# Redesigning an antibody Fv against a bacterial DUF4258 domain-containing protein

Target, a bacterial DUF4258 domain-containing protein: MSFREIKWKVIECLKNGNIEFEARREIQLKNLLSTGDISPFEVAALIGRASGDNHQVRPHHFDSSIDVHIITVMRAGTEWYIKWYFTDPISVFISVHH

Starting Fv, numbered sequentially along each chain: VH: QVQLVQSGAEVKKPGSSVKVSCKASGGTSDDYPISWVRQAPGQGLEWMGWILFNVGFANYAQKFQGRVIITADESSNTAYMELNSLKSEDTAVYYCAKRADDDDDSDLTLFFDILSIWGQGTMVTVSS VL: DIVLTQTPLSLPVSLGDQASISCRSSQSLRKSRGVLYAHWYLQKPGQSPKLLIYKDSNRFSGVPDRFSGSGSGTDFTLKISRVEAEDLGVYFCSQLDPKHIRTFGAGTKLELK

Computed backbone of the complex, before any changes:
């Protein structure tokens, strides 16, 4: 899939509420989307600004057959870090923080 | 400072449609949605929906699903609200509103809840 | 959708009075630890609404300190310590639900008796 297709797919999941969260681990799992400090539409706005240069793909730590998508994006002088994978029709968010 | 400037007042017949424009100027970010809110004479505020420019999708109040279309033209920084099958009870002032980029509170990073900038309003009168 | 119930709908006052306006939300805080905030707007006669209080208790830029907001859960209150003529108008509470559907209360008209 191209980055444009990956971006559209995760934005549709956010728009439709087709989102889940990985089980919490101690303080190293920072997910402002799961805590409700940022909304799905606010996250979609961040991702909407991202380009292919802001995007990396890495294998999932526990299942190397799963592609984990990572976006880093600057907004208002703050760097945001967003990490998810797909389990169609759901996006599973691992990290949403700055 | 961001300004929202709306199209002029309109008089419409029942069964017709109206399309109100809202131009954002003053160097705004399109990260914040533009909402449409209406107010019938002597009545309260009624949120109709919003559009997020940079991802090109809109969200609507259930009451207006199927009758309202909210669109945007990024090149002109303009949002549109079209209301179809007009009835006399659609007579109202229609506002656009959004959050300004330069709100001074650091707690408001990407916070969509507030509407700090409002257009001047567009009176739409539906009469036979 | 959230239903916001404002009381009273009309609040007649004399200048210098204290005023208190209530907003009750039909929706509790049901997301994990997410908080649904109340926001307050004032619409003066012949004007567009203006943001007054955000996140329950924070005064927006330029709002005098005679305005205060409070509340938690489903019950929110706006108070004016000493009403001035420029405070007259209609006050609306508002919330944005987790699906980004916005609701306004019906409004409270602050008017001279």
């Amino acid at each position: 899939m191209s980055f444009r297709e990956i971006k559209w797919k995760v934005i549709e999941c956010l728009k439709n509420g087709n989102i889940e969260f990985e089980a919490r681990r101690e303080i190293q799992l920072k997910n402002l989307l799961s805590t409700g400090d940022i909304s799905p539409f606010e996250v979609a706005a961040l991702i909407g600004r991202a380009s292919g240069d802001n995007h990396q793909v890495r294998p999932h730590h526990f299942d190397s057959s799963i592609d984990v998508h990572i976006i880093t994006v600057m907004r208002a002088g703050t760097e945001w870090y967003i990490k998810w994978y797909f389990t169609d029709p759901i996006s599973v968010f691992i990290s949403v923080h700055h | 400072q961001v300004q929202l400037v709306q199209s002029g007042a309109e008089v419409k017949k029942p069964g017709s449609s109206v399309k109100v424009s809202c131009k954002a100027s003053g160097g705004t970010s399109d990260d914040y949605p533009i909402s449409w809110v209406r107010q019938a004479p002597g009545q309260g505020l009624e949120w109709m929906g919003w559009i997020l420019f940079n991802v090109g999708f809109a969200n609507y109040a259930q009451k207006f699903q199927g009758r309202v279309i909210i669109t945007a033209d990024e090149s002109s920084n303009t949002a549109y609200m079209e209301l179809n099958s007009l009835k006399s009870e659609d007579t109202a002032v229609y506002y656009c509103a959004k959050r300004a980029d330069d709100d001074d509170d650091s707690d408001l990073t990407l916070f969509f809840d507030i509407l700090s900038i409002w257009g001047q309003g567009t009176m739409v009168t539906v009469s036979s | 959708d959230i239903v916001l119930t404002q009381t009273p709908l009309s609040l007649p006052v004399s200048l210098g009075d204290q005023a208190s306006i209530s907003c009750r939300s039909s929706q509790s805080l049901r997301k994990s630890r997410g908080v649904l905030y109340a926001h307050w707007y004032l619409q003066k006669p012949g004007q567009s609404p203006k943001l007054l209080i955000y996140k329950d208790s924070n005064r927006f830029s330029g709002v005098p300190d005679r305005f205060s907001g409070s509340g938690s859960g489903t019950d929110f209150t706006l108070k004016i310590s000493r009403v001035e003529a420029e405070d007259l108008g209609v006050y609306f509470c508002s919330q944005l639900d987790p699906k980004h559907i916005r609701t306004f209360g019906a409004g409270t008209k602050l008017e001279l008796k």

All structures and binding effects here are model predictions, and experiments might show something different.

## Design 1

The starting Fv is the first template, and it receives VH Ser29Thr/Val55Ser. Ser29 in CDR-H1 has no regular contact with the target, while Val55 in CDR-H2 rests against the target's Ile11.

The pair is expected to reduce affinity, and the template stands. The variant cannot be placed reliably on the target. Serine probably makes a poor nonpolar partner for isoleucine, although Thr29 may share the blame.

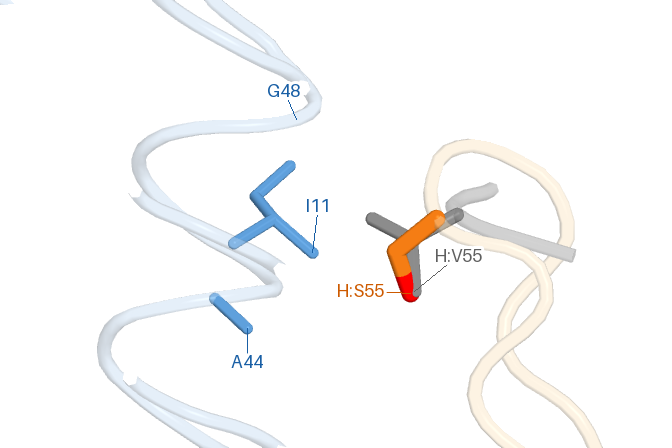
VH Val55Ser near target Ile11, Ala44 and Gly48, with the old side chain gray, the new one orange and target residues blue. Dashes in these pictures mark polar contacts in a single prediction; the text follows the consensus of the predictions, so the two can differ.

## Design 2

Next comes VH Val55Gly/Phe111Gly/Phe112Tyr. Val55 meets the target's Ile11. In CDR-H3, Phe111 grazes the target's Glu42, and Phe112 lies against its helical Phe41 and Glu42.

This is predicted to be severely damaging and is dropped. No dependable binding mode emerges. The glycines remove hydrophobic surface and may loosen both loops, while tyrosine adds a hydroxyl that could be hard to bury.

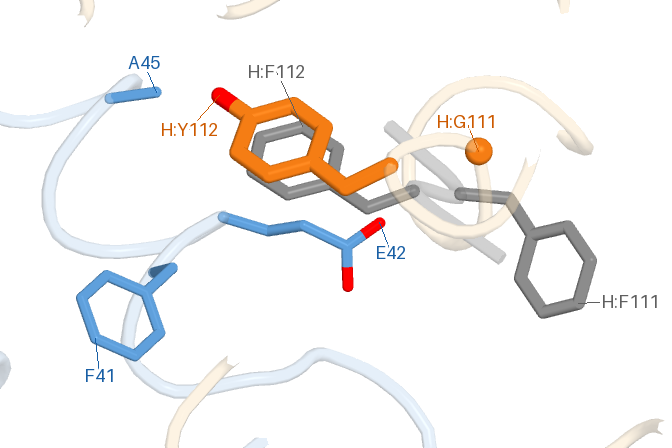
VH Phe112Tyr and Phe111Gly with target Phe41, Glu42 and Ala45.

## Design 3

VH Leu52Tyr/Phe111Tyr changes the CDR-H2 leucine that covers the target's Ala45 and the phenylalanine at the edge of its Glu42.

The result is computed to be unfavorable, so the template remains. With the pose uncertain, I can only infer that a tyrosine is too bulky or polar at one or both sites.

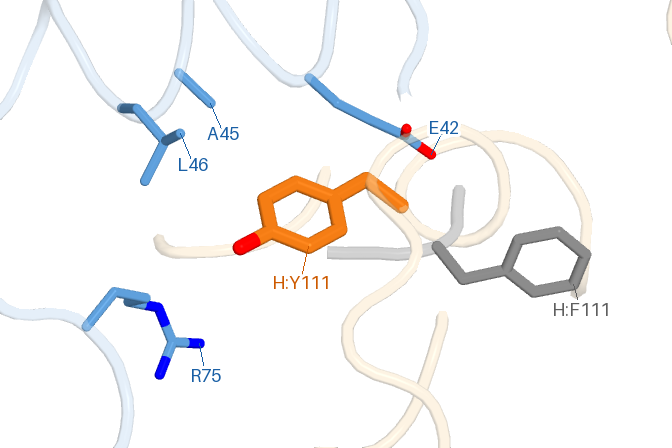
VH Phe111Tyr overlaid on the template's pose, with target Glu42, Ala45, Leu46 and Arg75.

## Design 4

Here VH Leu110Ile joins VL Lys99Phe. Leu110 in CDR-H3 has no lasting target contact, and Lys99 in CDR-L3 only brushes the target's Phe41.

Both together are predicted to be tolerated, without gain, and are not kept. VH Ile110 reaches the target's Ile38 and Glu42, and VH Phe112 adds Ala45, but VH Phe57 loses Ile11. VL Phe99 stays marginal. The gains and the loss may cancel.

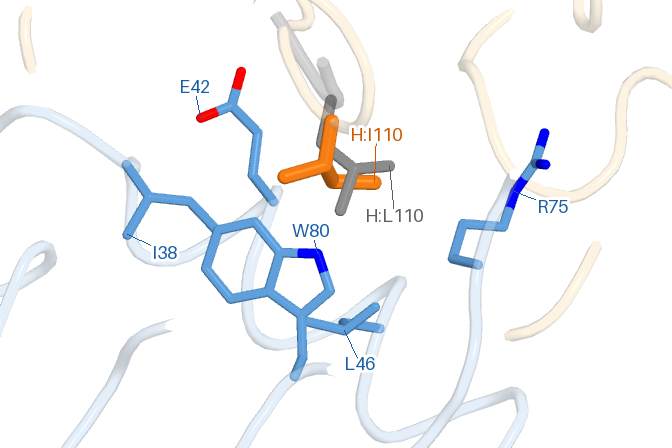
VH Leu110Ile with target Ile38, Glu42, Leu46, Arg75 and Trp80.

## Design 5

VH Leu52Pro/Phe112Lys replaces side chains lying on one target helix, Leu52 at Ala45 and Phe112 at Phe41 and Glu42.

The combination is predicted to destabilize the complex greatly and is discarded. There is no trustworthy pose to inspect. Proline may distort CDR-H2, and lysine, though opposite in charge to the target's Glu42, cannot offer its Phe41 an aromatic face.

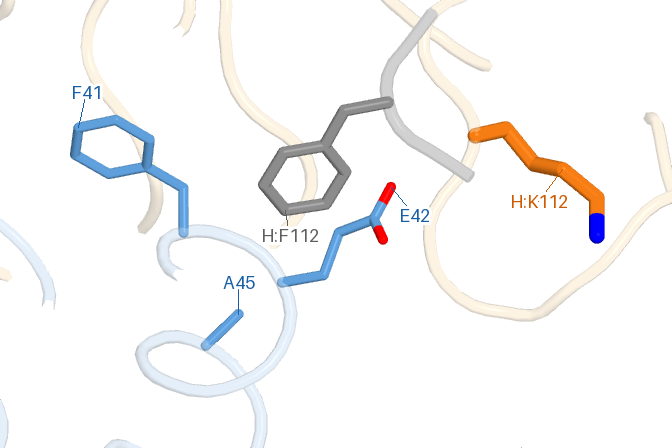
VH Phe112Lys overlaid on the template's pose, with target Phe41, Glu42 and Ala45.

## Design 6

In CDR-H1, the substitutions are VH Asp31Glu/Tyr32Glu. Asp31 leans on the target's Arg49 and forms salt bridges with it and Arg75, which Tyr32 just reaches.

Affinity is expected to fall, leaving the template in place. VH Glu31 holds the target's Arg49 but not Arg75, VH Glu32 finds no partner, and VH Phe57 leaves Ile11. The shorter aspartate seems better placed between the arginines, so acid geometry may matter more than added charge.

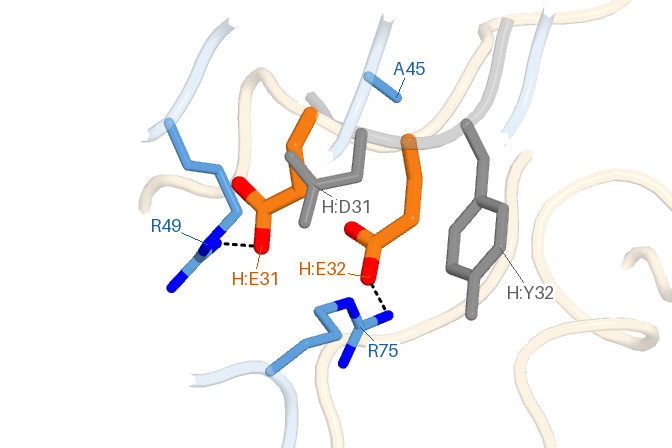
VH Asp31Glu and Tyr32Glu with target Ala45, Arg49 and Arg75.

## Design 7

This design combines VH Leu52Ile with VL Arg30Ser/Arg102Leu. Leu52 sits on the target's Ala45, and neither VL arginine consistently touches the target.

The set is computed to be unfavorable and goes no further. Yet VH Ile52 contacts the target's Phe41 as well as Ala45, VH Tyr32 hydrogen-bonds to Arg75, and VH Leu108 reaches Leu46. Against that, VH Phe57 loses Ile11, while the new VL residues stay clear. The contacts do not explain the decline.

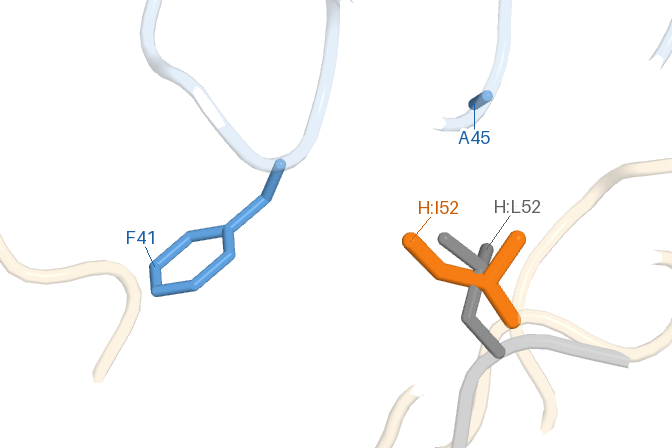
VH Leu52Ile with target Phe41 and Ala45.

## Design 8

VH Tyr32Arg/Phe57Met alters the tyrosine skimming the target's Arg75 and the CDR-H2 phenylalanine that spans its helical Ile11, Lys15, Phe41 and Ala44.

The pair is expected to enhance affinity and becomes the template. VH Met57 keeps the target's Lys15, Phe41 and Ala44, and VH Leu108 gains Glu42 and Leu46. VH Arg32 lies near the target's Arg75, hardly an attractive pairing. Flexible methionine may let the Fv settle more closely, but its effect is not isolated.

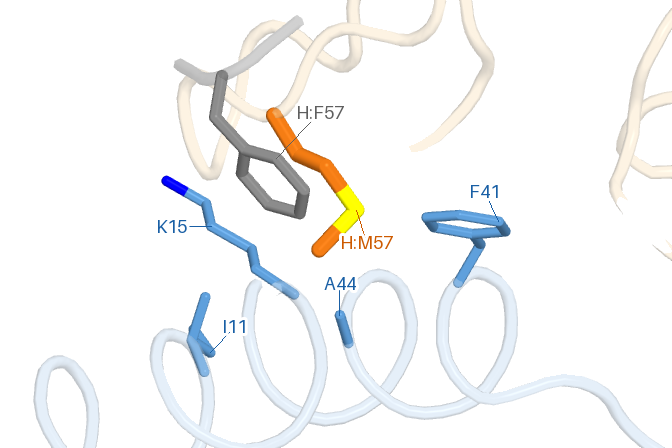
VH Phe57Met with target Ile11, Lys15, Phe41 and Ala44.

## Design 9

VH Arg32Tyr restores the original residue in place of the arginine near the target's Arg75. It comes with VL Ser32Asn in CDR-L1, where serine lightly touches the target's Thr35, Gly36 and Asp37.

Predicted affinity is essentially unchanged, and the template is retained. VH Tyr32 makes no stable contact, while VL Asn32 rests on the target's Thr35 and hydrogen-bonds to its backbone. Unless the substitutions offset each other, VH Arg32 is dispensable, which points toward Met57 in design 8.

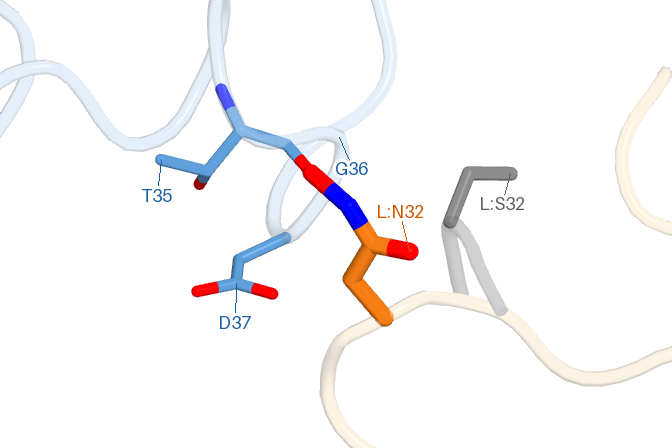
VL Ser32Asn with target Thr35, Gly36 and Asp37, the template overlaid on the new pose.

## Design 10

With VH Asp31Gln/Met57Phe, the aspartate bridging the target's Arg49 and Arg75 becomes neutral, and the methionine on its Lys15, Phe41 and Ala44 reverts.

This is predicted to be damaging and is set aside. VH Gln31 touches and hydrogen-bonds to the target's Arg49 alone, whereas VH Phe57 has the same partners as methionine. The lost salt bridges are the clearest explanation, though the reversion may contribute.

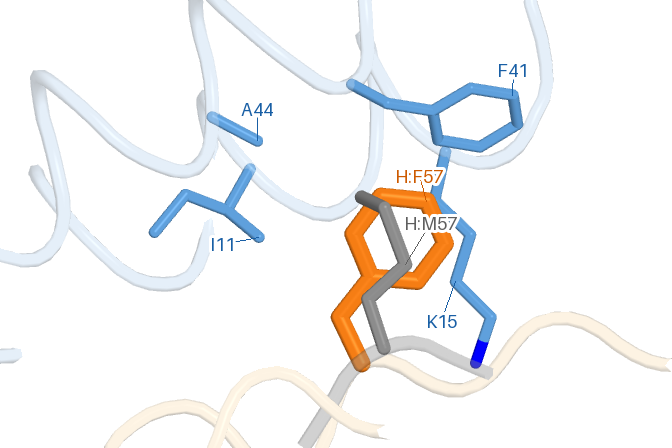
VH Met57Phe with target Ile11, Lys15, Phe41 and Ala44.

## Design 11

VH Trp50Val/Val55Arg/Asn59Val falls entirely in CDR-H2. Trp50 and Asn59 both lie against the target's Phe41, and Val55 against its Ile11.

A large loss of affinity is expected, so the template holds. The model finds no convincing placement. Valine probably cannot replace tryptophan's broad ring, and arginine puts charge at a nonpolar contact.

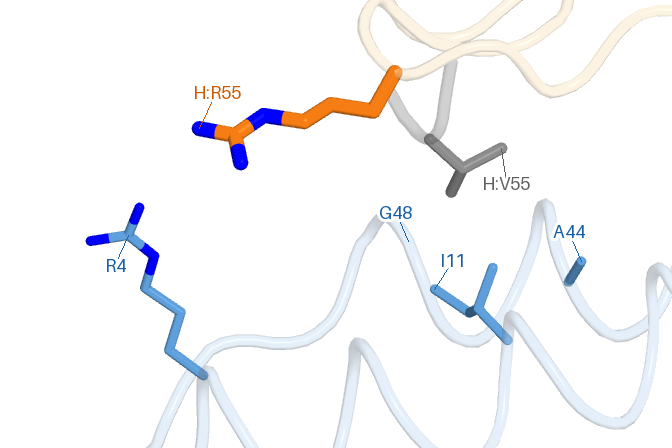
VH Val55Arg overlaid on the template's pose, with target Arg4, Ile11, Ala44 and Gly48.

## Design 12

Both sites in VH Arg32Gly/Asp105His neighbor the target's Arg75, on a strand. Arg32 brings a like charge close, while Asp105 in CDR-H3 forms a salt bridge.

The changes are predicted to be tolerated but bring no advantage, and are left behind. VH Gly32 has no contact, and VH His105 hydrogen-bonds to the target's Arg75 and touches Ala76. These contacts, or relief from repulsion, may compensate for the salt bridge.

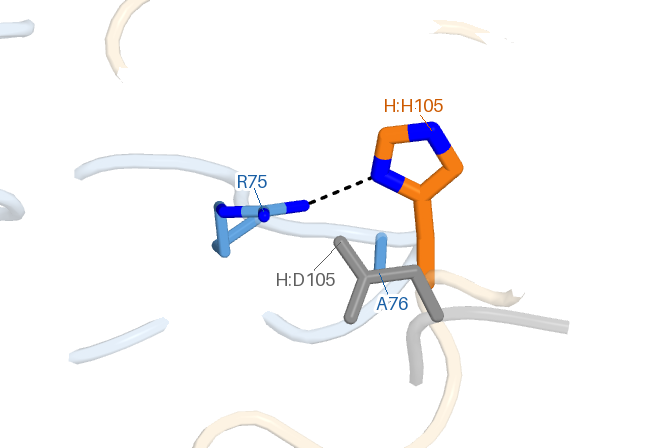
VH Asp105His with target Arg75 and Ala76.

## Design 13

VH Leu52Lys is paired with VL Arg33Gln. Leu52 covers the target's Ala45, and Arg33 in CDR-L1 forms a salt bridge with its Glu42.

The design is computed to be strongly unfavorable and is not adopted. Its position on the target is unresolved. Burying lysine against alanine and removing an ion pair could each be costly.

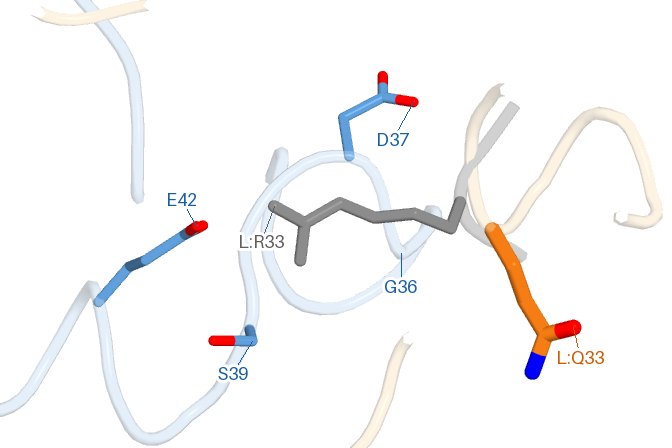
VL Arg33Gln overlaid on the template's pose, with target Gly36, Asp37, Ser39 and Glu42.

## Design 14

CDR-H3 receives VH Arg99Lys/Phe111Leu. Arg99 has no persistent target contact, while Phe111 in this template presses on the target's Ala45 and Arg75.

These substitutions are predicted to stabilize the complex, giving a new template. VH Lys99 stays out of contact, VH Leu111 only grazes the target's Ala45 and Arg75, and VH Asp105 gains Ala76. A smaller hydrophobe may let the loop fit better, but lysine could also act indirectly.

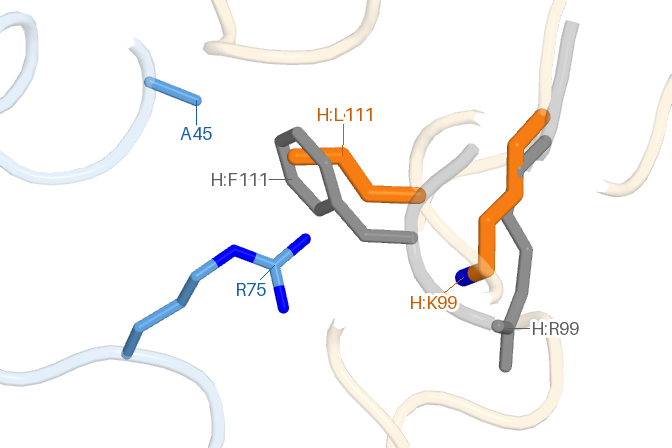
VH Phe111Leu and Arg99Lys with target Ala45 and Arg75.

## Design 15

In VH Asn54Ala/Gly56Glu/Asp103Ile, only Asn54 starts with a regular target contact, a hydrogen bond from CDR-H2 to the backbone of Gly48.

The trio is predicted to be advantageous and is carried forward as the template. VH Ala54 nestles against the target's Gly48, while VH Glu56 and Ile103 remain off the interface. The target's Arg75 gains packing from VH Asp31 and Leu111 and a backbone hydrogen bond with VH Asp105, which releases Ala76. Alanine plausibly suits the close approach that glycine allows, though credit cannot be divided.

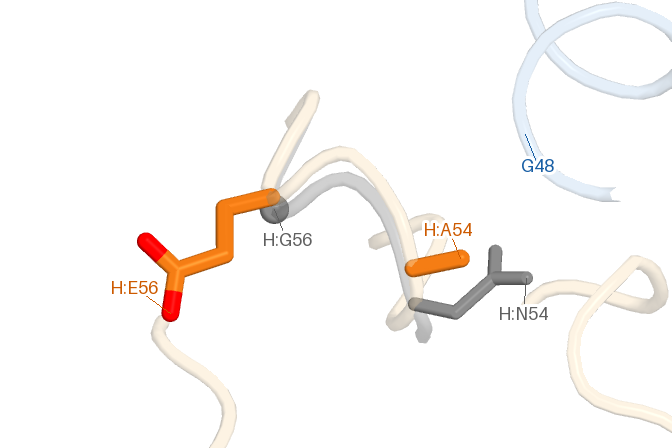
VH Asn54Ala and Gly56Glu with target Gly48.

## Design 16

VH Asp31Leu accompanies VL Arg33Lys. Asp31 pairs with the target's Arg49 and Arg75. Arg33 forms a salt bridge with its Glu42, lies along Asp37 and hydrogen-bonds to that residue's backbone.

Together they are expected to reduce affinity, and the template stays. VH Leu31 touches the target's Ala45, Leu46, Arg49 and Arg75, but VL Lys33 scarcely reaches Asp37. VH Leu111 also loses Arg75, and VL Ser32 its hydrogen bond to Thr35. Broader packing apparently cannot repay the lost polar interactions.

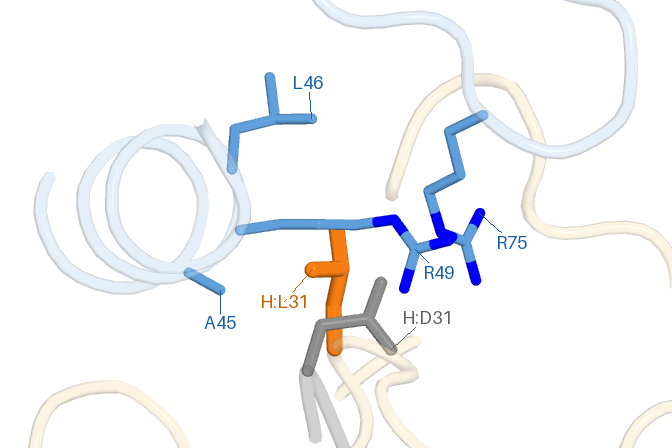
VH Asp31Leu with target Ala45, Leu46, Arg49 and Arg75.

## Design 17

This design makes VH Arg32Trp and VL His100Glu. Arg32 is near the target's Arg75, and His100 in CDR-L3 hydrogen-bonds to its Ser39 while resting on Ser39, Phe41 and Glu42.

The pair is predicted to be highly damaging and is rejected. VL Glu100 keeps the hydrogen bond and the Phe41 contact but puts negative charge beside the target's Glu42. VH Trp32 lies on the target's Arg75, which loses packing from VH Asp31 and its backbone bond with VH Asp105. VH Ala54 leaves Gly48, and VH Asn59 gains Phe41. Repulsion and crowding are both plausible causes.

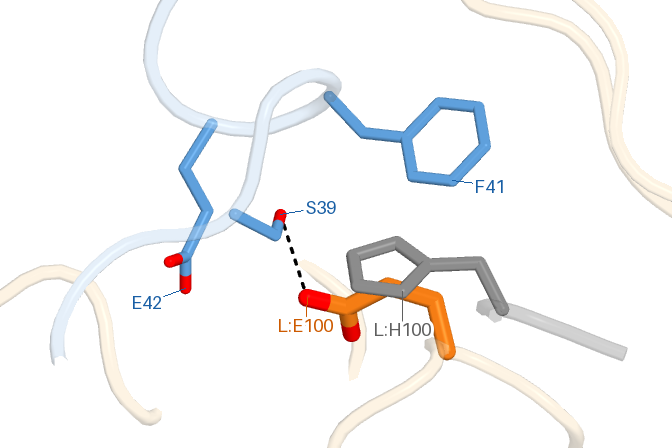
VL His100Glu with target Ser39, Phe41 and Glu42.

## The resulting Fv

The best overall is design 15: VH: QVQLVQSGAEVKKPGSSVKVSCKASGGTSDDRPISWVRQAPGQGLEWMGWILFAVEMANYAQKFQGRVIITADESSNTAYMELNSLKSEDTAVYYCAKKADDIDDSDLTLLFDILSIWGQGTMVTVSS VL: DIVLTQTPLSLPVSLGDQASISCRSSQSLRKSRGVLYAHWYLQKPGQSPKLLIYKDSNRFSGVPDRFSGSGSGTDFTLKISRVEAEDLGVYFCSQLDPKHIRTFGAGTKLELK

It carries VH Tyr32Arg/Asn54Ala/Gly56Glu/Phe57Met/Arg99Lys/Asp103Ile/Phe111Leu, with VL unchanged. Its predicted affinity is far better than the starting Fv's, though the modelled interface is only moderately confident.

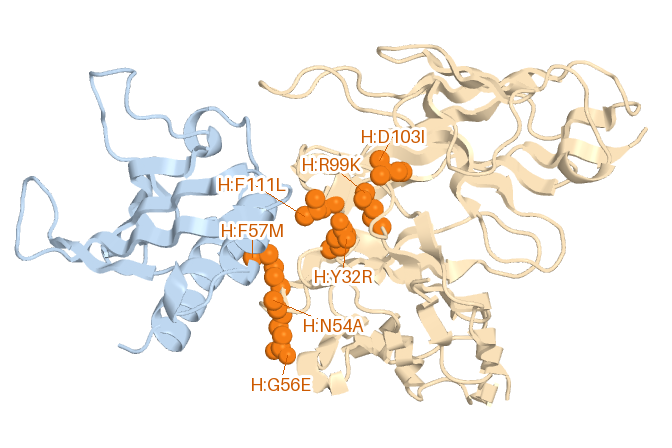
The final complex, with the target pale blue, the Fv pale orange and side chains that differ from the start as orange spheres.

## What this target wants

Substitutions were always combined, so preferences at single positions are inferences. The predictions favor hydrophobic cover for the target's helices: aromatic VH Trp50 and Phe112 on Phe41, VH Leu52 on Ala45, VH Val55 on Ile11, and flexible VH Met57 across Lys15, Phe41 and Ala44. Small VH Ala54 suits the target's Gly48, and medium-sized VH Leu108 and Leu111 fit beside its Arg75, with Leu108 extending to Ile38, Glu42, Leu46 and Trp80.

Around this patch, they favor well-placed polar groups. VH Asp31 pairs with the target's Arg49 and Arg75, supported at Arg75 by VH Asp105, where histidine also appears acceptable. VL Arg33 engages the target's Asp37 and Glu42, VL Ser32 its Thr35 and Asp37, and VL His100 its Ser39. VH position 32 seems to need no particular contact.

The predictions argue against polar or charged replacements at VH 52, 55 and 112, glycine in the hydrophobic patch, and an acid facing the target's Glu42. Even conservative changes to VH Asp31, VH Leu52 or VL Arg33 appear only in designs with lower predicted affinity, and extra contacts alone are no assurance of improvement.